Designing a minibinder for an HTH marR-type domain-containing protein

The target is an HTH marR-type domain-containing protein from Actinomycetes, possibly a single domain of it: MNRDEPSDEMLAWLYTQQGVDAVRVAMSGRVEASAGCSLLEHEALYRIDMGGRLPMSELSELLAVSPSGVTRLVERLVRRGWVERSQPPDNRRVVYAALTDEGRHVLHDTTAPTYRAAVAEEFAGPLNDRDVADLKRIGRKLLEAHGKWDAQRFAT

The starting design is a 93-residue minibinder: SRDENEERLRQARKIYEVLLAAARERGWKEIEALLVSQFRSFLKRFAALIAVIDSSDDDDDDDADAVEVAEDQLDELFDRYFRFLFQILALFH

In silico complex, binder last:
């Protein structure tokens, strides 16, 4: 049986994933308490707003939520009056999600400011400026290595 | 279902206990501490979500959405916690 400590790369992988998960849990609690919606609901509103409108399948991929999970999520957002669904007549196989005027209002005036505060407090709060700069650089490296860096989306 | 959640809890606890014993045998104090803190956090969140799900009897209108969200969050909690346990397991190989 090998009694040596786990390797630095294995620990870095473990700690990074667990650290991010812990931050997301804390942010979720803060967003729920302050904005009256789940973190996932905020992330859905944000992603839909960025795209203008999105196919349900694309939203499922972006949020890493199953097709049935994204259907339930969008149904809740529709019931709240924040999202509307549509099927273009020339492509009825695709269901799109788009924000209503009320949904855009809620996102920009309530959930996004709460999300930004949650990032500042729960993610950045325990970090110094050097830590933040390093994470930004490292995050970009990993995105580039896996073909996920989009210069138009991320550069500004 | 309630029975599925209790079974998943039992499975997670069993794996946690095996991994905790293994980490203690190796003298991996930092991994031991991480196992304990993550299990406590998992149990706290599990209890909070179950409390939301079980409270639906008192209020009708807003409870259905809150229960639906809590059930989805409970599935996510188990997924994340099992991933954590399997990451720890990988350290022993």

All structures and binding outcomes described here are computed, not measured.

What does Gln38→Lys do in the binder's second helix, where the glutamine only grazes target Gln18? Predicted binding is about the same. Lysine hydrogen-bonds to Gln18, and binder Trp28 gains a hydrogen bond to the backbone of target Asp4, but these bring no clear benefit. The starting sequence remains the working design, the one that variants are made from and compared with.

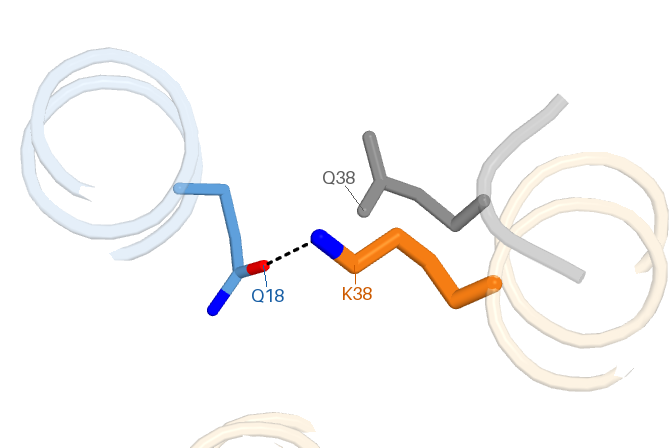
Gln38→Lys beside target Gln18, with the old side chain in gray, the new one in orange and target residues in blue. Here and below, any dashes link polar atoms that lie close in one sampled model; the discussion ignores those that don't recur across predictions.

Glu68, in the binder's third helix, lies against target Arg72 and Arg76 and forms salt bridges with Arg76 and Arg79. How does Glu68→Trp fare? It is a large predicted loss, and the variant cannot be placed reliably on the target. A bulky, neutral ring is probably a poor replacement for a negative charge among arginines.

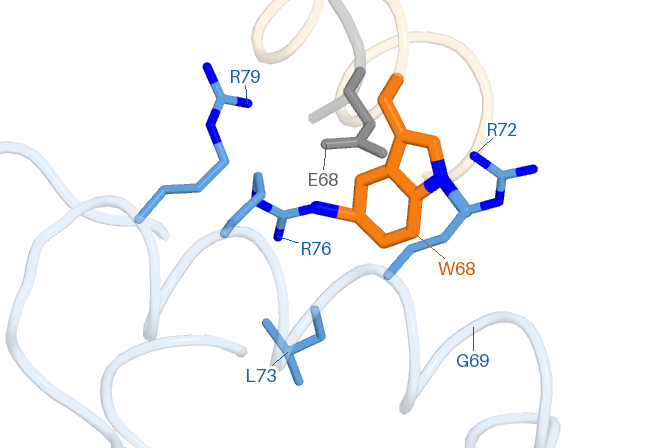
Glu68→Trp with target Arg72, Arg76 and Arg79.

Its neighbor Val69 rests against target Arg76, so what follows from Val69→Gln? The variant is expected to be a weaker binder. Glutamine only brushes target Glu32, Ser38 and Arg76, which suggests that compact, nonpolar valine fits better against the arginine.

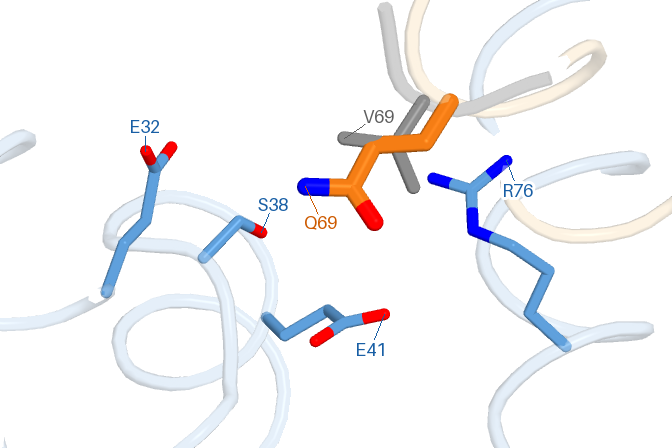
Val69→Gln with target Glu32, Ser38, Glu41 and Arg76.

What about Ile31→Asn, at a second-helix position in faint contact with target Leu11 and Leu14? This is predicted to impair binding severely, and no dependable model of the complex emerges. Such light contacts hardly explain the result, though isoleucine may help hold the binder's own helices together.

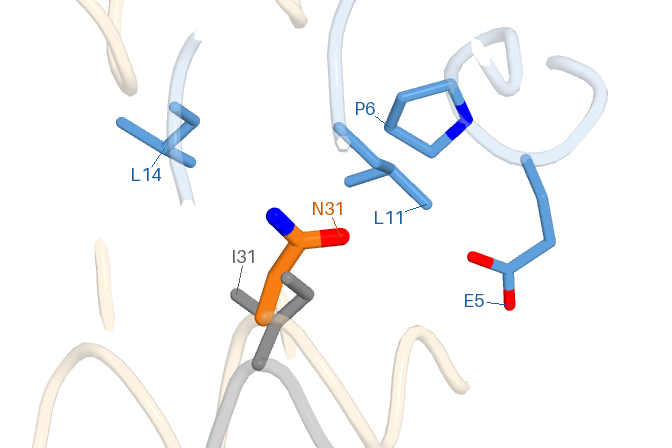
Ile31→Asn with target Pro6, Leu11 and Leu14.

One helical turn along, binder Leu34 sits against target Leu14. What is the effect of Leu34→Ser? It gives a poorer predicted binder. Serine hydrogen-bonds to target Gln18, and binder Gln38 settles against that residue too, but binder Gln87 loses its contacts with Leu14 and Gln18. The new polar bond apparently cannot make up for leucine's hydrophobic surface.

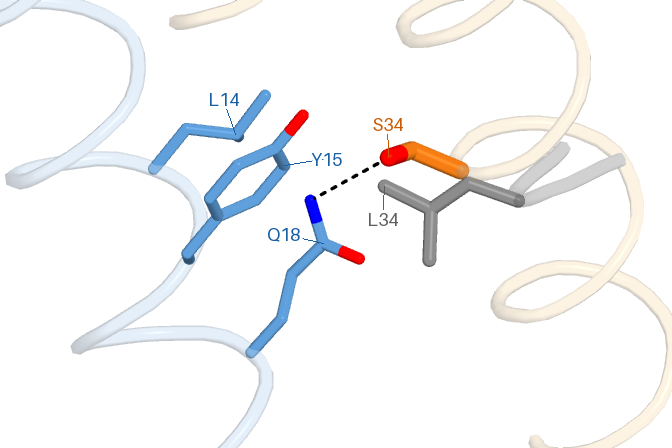
Leu34→Ser with target Leu14, Tyr15 and Gln18.

In the third helix, Asp65 forms a salt bridge with target Arg79. Where does Asp65→Asn leave the design? Predicted binding is essentially unchanged. Asparagine hydrogen-bonds to the same arginine, so a neutral partner seems sufficient. Elsewhere, binder Ile31, Leu34 and Gln38 gain contacts while Gln87 loses a hydrogen bond. The working design keeps its aspartate.

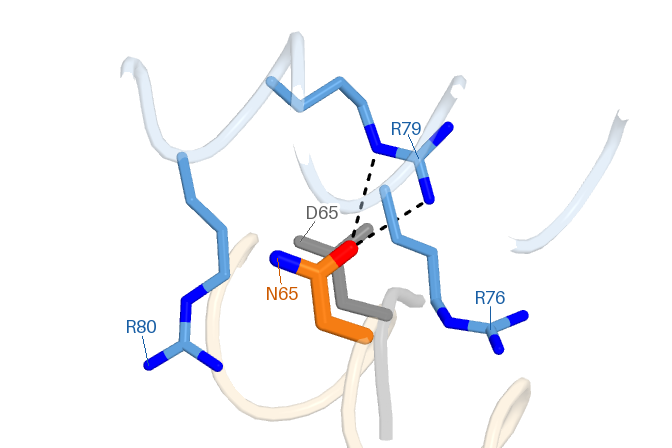
Asp65→Asn with target Arg76, Arg79 and Arg80.

Arg45, in the second helix, has no consistent contact with the target. What comes of Arg45→His? There is no appreciable predicted gain or loss. Histidine leans on target Val25, while binder Gln87 loses its hydrogen bond to target Gln18. The two changes may offset each other, and the substitution is not kept.

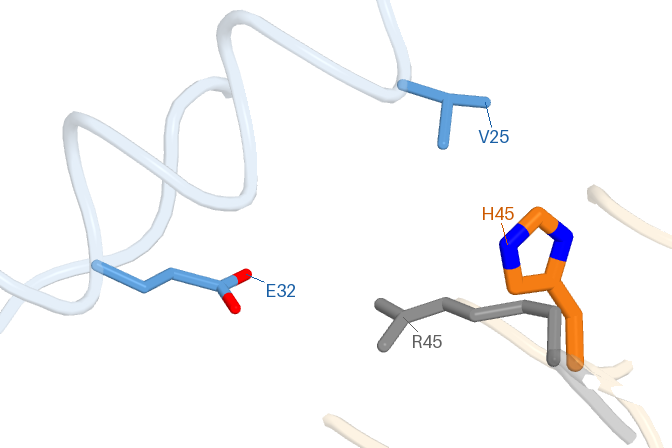
Arg45→His with target Val25 and Glu32.

How does Glu68→Lys play out, replacing the binder glutamate that pairs with target Arg76 and Arg79? The variant is expected to be a much weaker binder and finds no trustworthy position on the target. Lysine likely repels the arginines. Together with the tryptophan result, this points to a need for negative charge here.

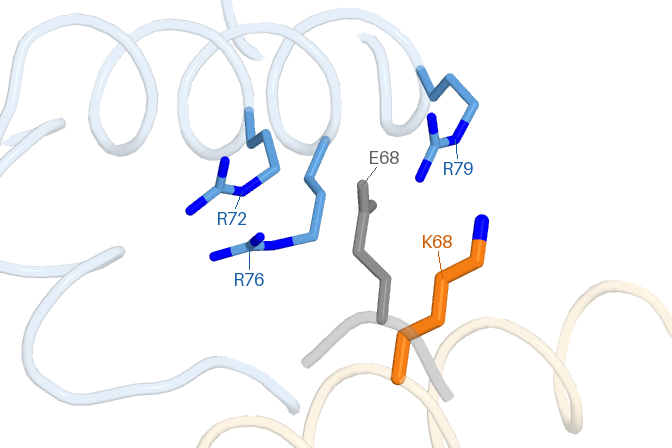
Glu68→Lys with target Arg72, Arg76 and Arg79.

Early in the second helix, Glu30 just reaches target Tyr15. What happens with Glu30→Leu? The result is a predicted loss. Leucine makes no lasting contact with the target, although binder Trp28 gains a hydrogen bond to the backbone of target Asp4. The branched side chain may be too bulky to settle here.

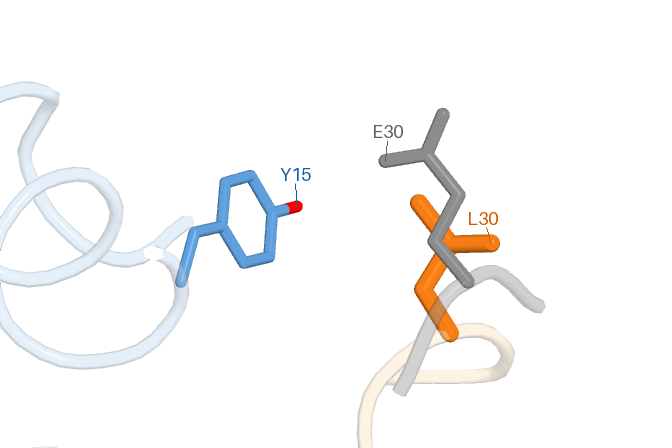
Glu30→Leu with target Tyr15.

And Glu30→Ala, replacing that same light touch on target Tyr15? This is predicted to improve binding. Alanine nestles against target Leu11, binder Ile31 meets target Pro6, and binder Leu34 and Gln38 meet target Gln18. Binder Gln87 gives up its contacts with Leu14 and Gln18, and Leu91 its contact with Pro6. A methyl group probably lets the helix sit closer than leucine does. This variant becomes the working design.

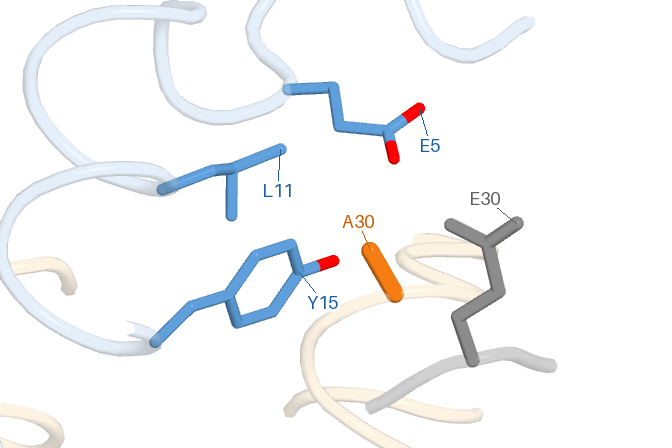
Glu30→Ala with target Glu5, Leu11 and Tyr15.

Near the end of the third helix, Leu91 lies against target Met10. How does the design respond to Leu91→Asp? It becomes a far poorer predicted binder, with no reliable bound arrangement. Pressing a charge against methionine would cost water interactions and remove a hydrophobic contact, which likely accounts for the drop.

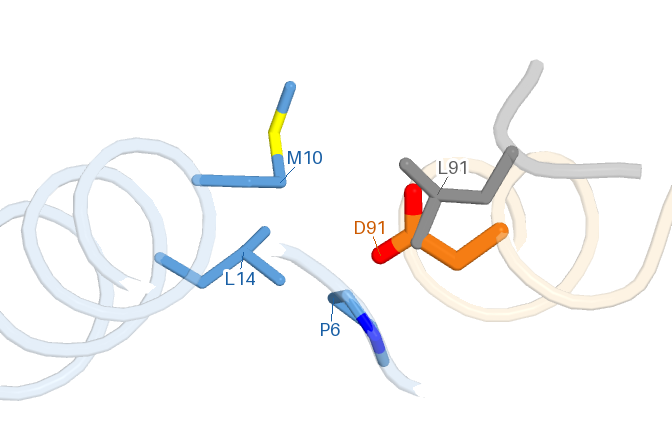
Leu91→Asp with target Pro6, Met10 and Leu14.

In the working design, third-helix Arg80 forms a salt bridge with target Asp21. What does Arg80→Phe bring? The variant is expected to be a stronger binder. The ring lies across target Gln18 and Asp21, while binder Arg45 now meets target Val25 and binder Gln87 regains target Leu14. Covering this stretch of helix seems to be worth more than a salt bridge that competes with water. Phe80 joins Ala30 in the working design.

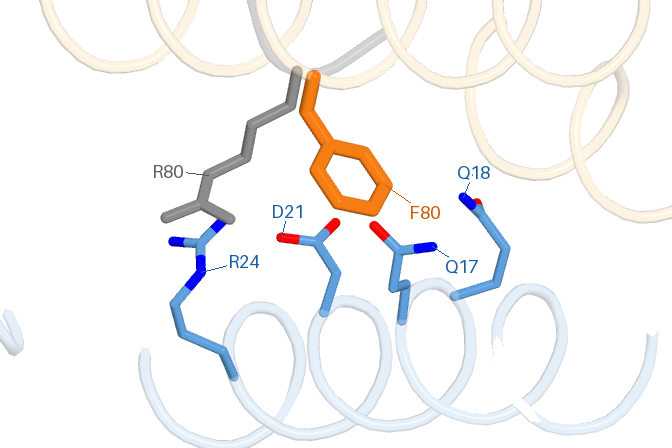
Arg80→Phe with target Gln17, Gln18, Asp21 and Arg24.

Binder Ala30 rests on target Leu11, so what does Ala30→Gly do? It brings a large predicted loss. Glycine has no stable contact with the target, and binder Asp65 comes away from target Arg76. Removing the methyl group probably costs both the fit against Leu11 and some helix stability, since glycine makes a backbone more flexible.

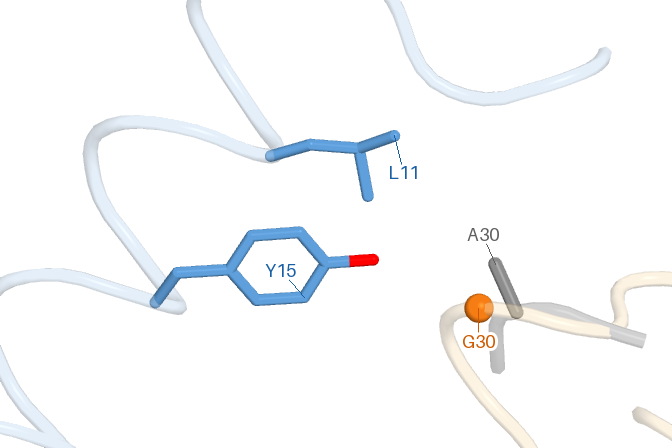
Ala30→Gly with target Leu11 and Tyr15.

What about Arg26→Ala, in the binder's first helix, where the arginine makes no regular contact with the target? Predicted binding stays about level. Alanine makes none either, so the position seems to lie outside the interface. The working design is unchanged.

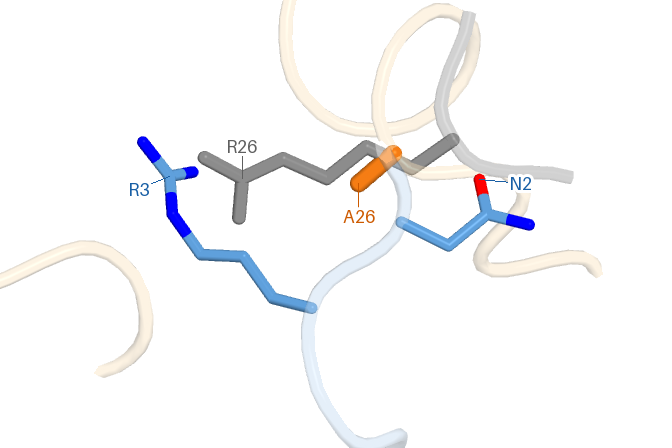
Arg26→Ala with target Asn2 and Arg3.

Lys29, at the start of the second helix, skims target Glu5. How does Lys29→Thr compare? It is expected to bind about as well, and is not adopted. Threonine skims Glu5 too, suggesting that the lysine's opposite charge contributes little at this flexible end of the target.

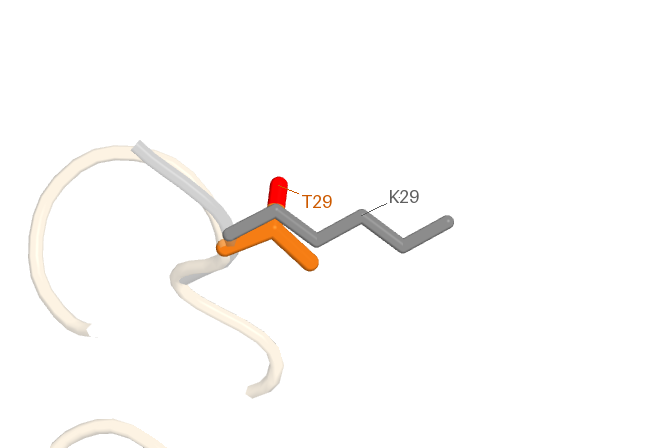
Lys29→Thr, with no target residue close enough to be drawn.

First-helix Glu25 has no persistent target contact. What results from Glu25→Leu? The prediction hardly moves. Leucine only brushes target Arg3, probably burying too little surface to matter, and the working design retains glutamate.

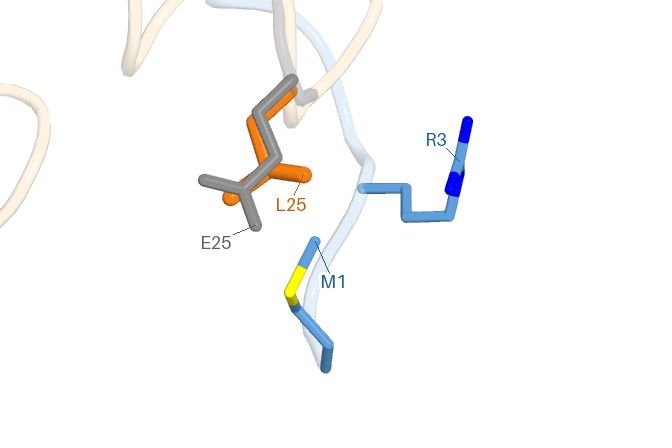
Glu25→Leu with target Met1 and Arg3.

Binder Arg45 now lies against target Val25. What is the outcome of Arg45→Phe? The substitution is predicted to impair binding sharply. Phenylalanine still rests on Val25, so the contacts do not explain the drop. Histidine was tolerated in an earlier background, which hints that the position prefers a polar side chain.

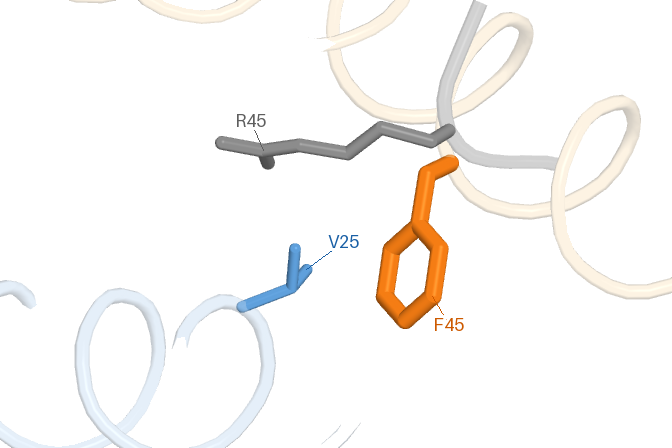
Arg45→Phe with target Val25.

In the working design, Leu34 sits against target Tyr15. How does Leu34→Phe fare? It is a much poorer predicted binder. The ring reaches target Leu14, Tyr15 and Gln18, but binder Asp65 loses its contact with target Arg76, and binder Gln87 loses target Leu14. The larger side chain may wedge the proteins out of alignment. Since serine was also a predicted loss, leucine's intermediate size appears to suit the site.

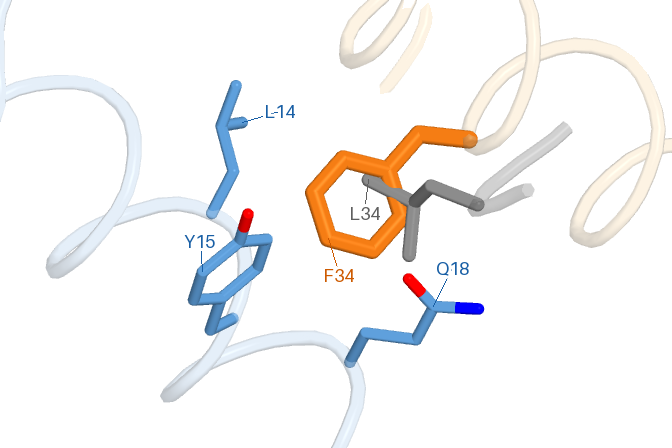
Leu34→Phe with target Leu14, Tyr15 and Gln18.

The best design overall carries Glu30→Ala + Arg80→Phe. It is expected to be a much stronger binder than the starting design, and its interface is modelled with confidence.

Its sequence is: SRDENEERLRQARKIYEVLLAAARERGWKAIEALLVSQFRSFLKRFAALIAVIDSSDDDDDDDADAVEVAEDQLDELFDFYFRFLFQILALFH

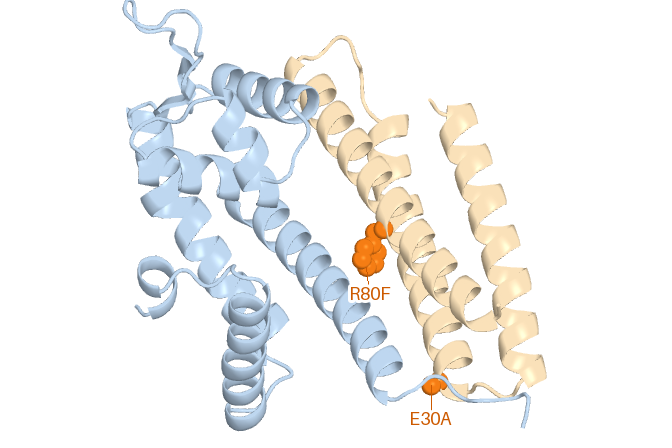
The final complex, with the target in pale blue, the binder in pale orange and the substituted side chains, Ala30 and Phe80, as orange spheres.

What, then, does this target want from a binder? Along the target helix running from Met10 to Val25, the predictions favor nonpolar side chains of well-matched size: binder Ala30 on Leu11, Leu34 on Tyr15, Leu91 on Met10 and Phe80 across Gln18 and Asp21. They also favor Ile31 on target Pro6 and polar Arg45 on target Val25. Binder Trp28 on the target's N-terminal loop, Phe84 on Gln18, and Gln87 and Ile88 on Leu14 add to the modelled interface, though none was varied.

At target Arg72, Arg76 and Arg79, the predictions favor acidic partners, notably binder Glu68, with compact Val69 alongside. Binder position 65 accepts aspartate or asparagine. Binder Asp72 also forms salt bridges here and Gln73 hydrogen-bonds to target Glu32, both untested.

The predictions argue against losing the charge at binder position 68, against polar replacements at 31, 34, 69 and 91, against glycine or leucine at 30, and against phenylalanine at 34 or 45. The substitutions tried at 25, 26, 29 and 38 make little difference. Throughout, the predictions favor a side chain that fits its site and preserves the rest of the interface over one that simply touches more of the target.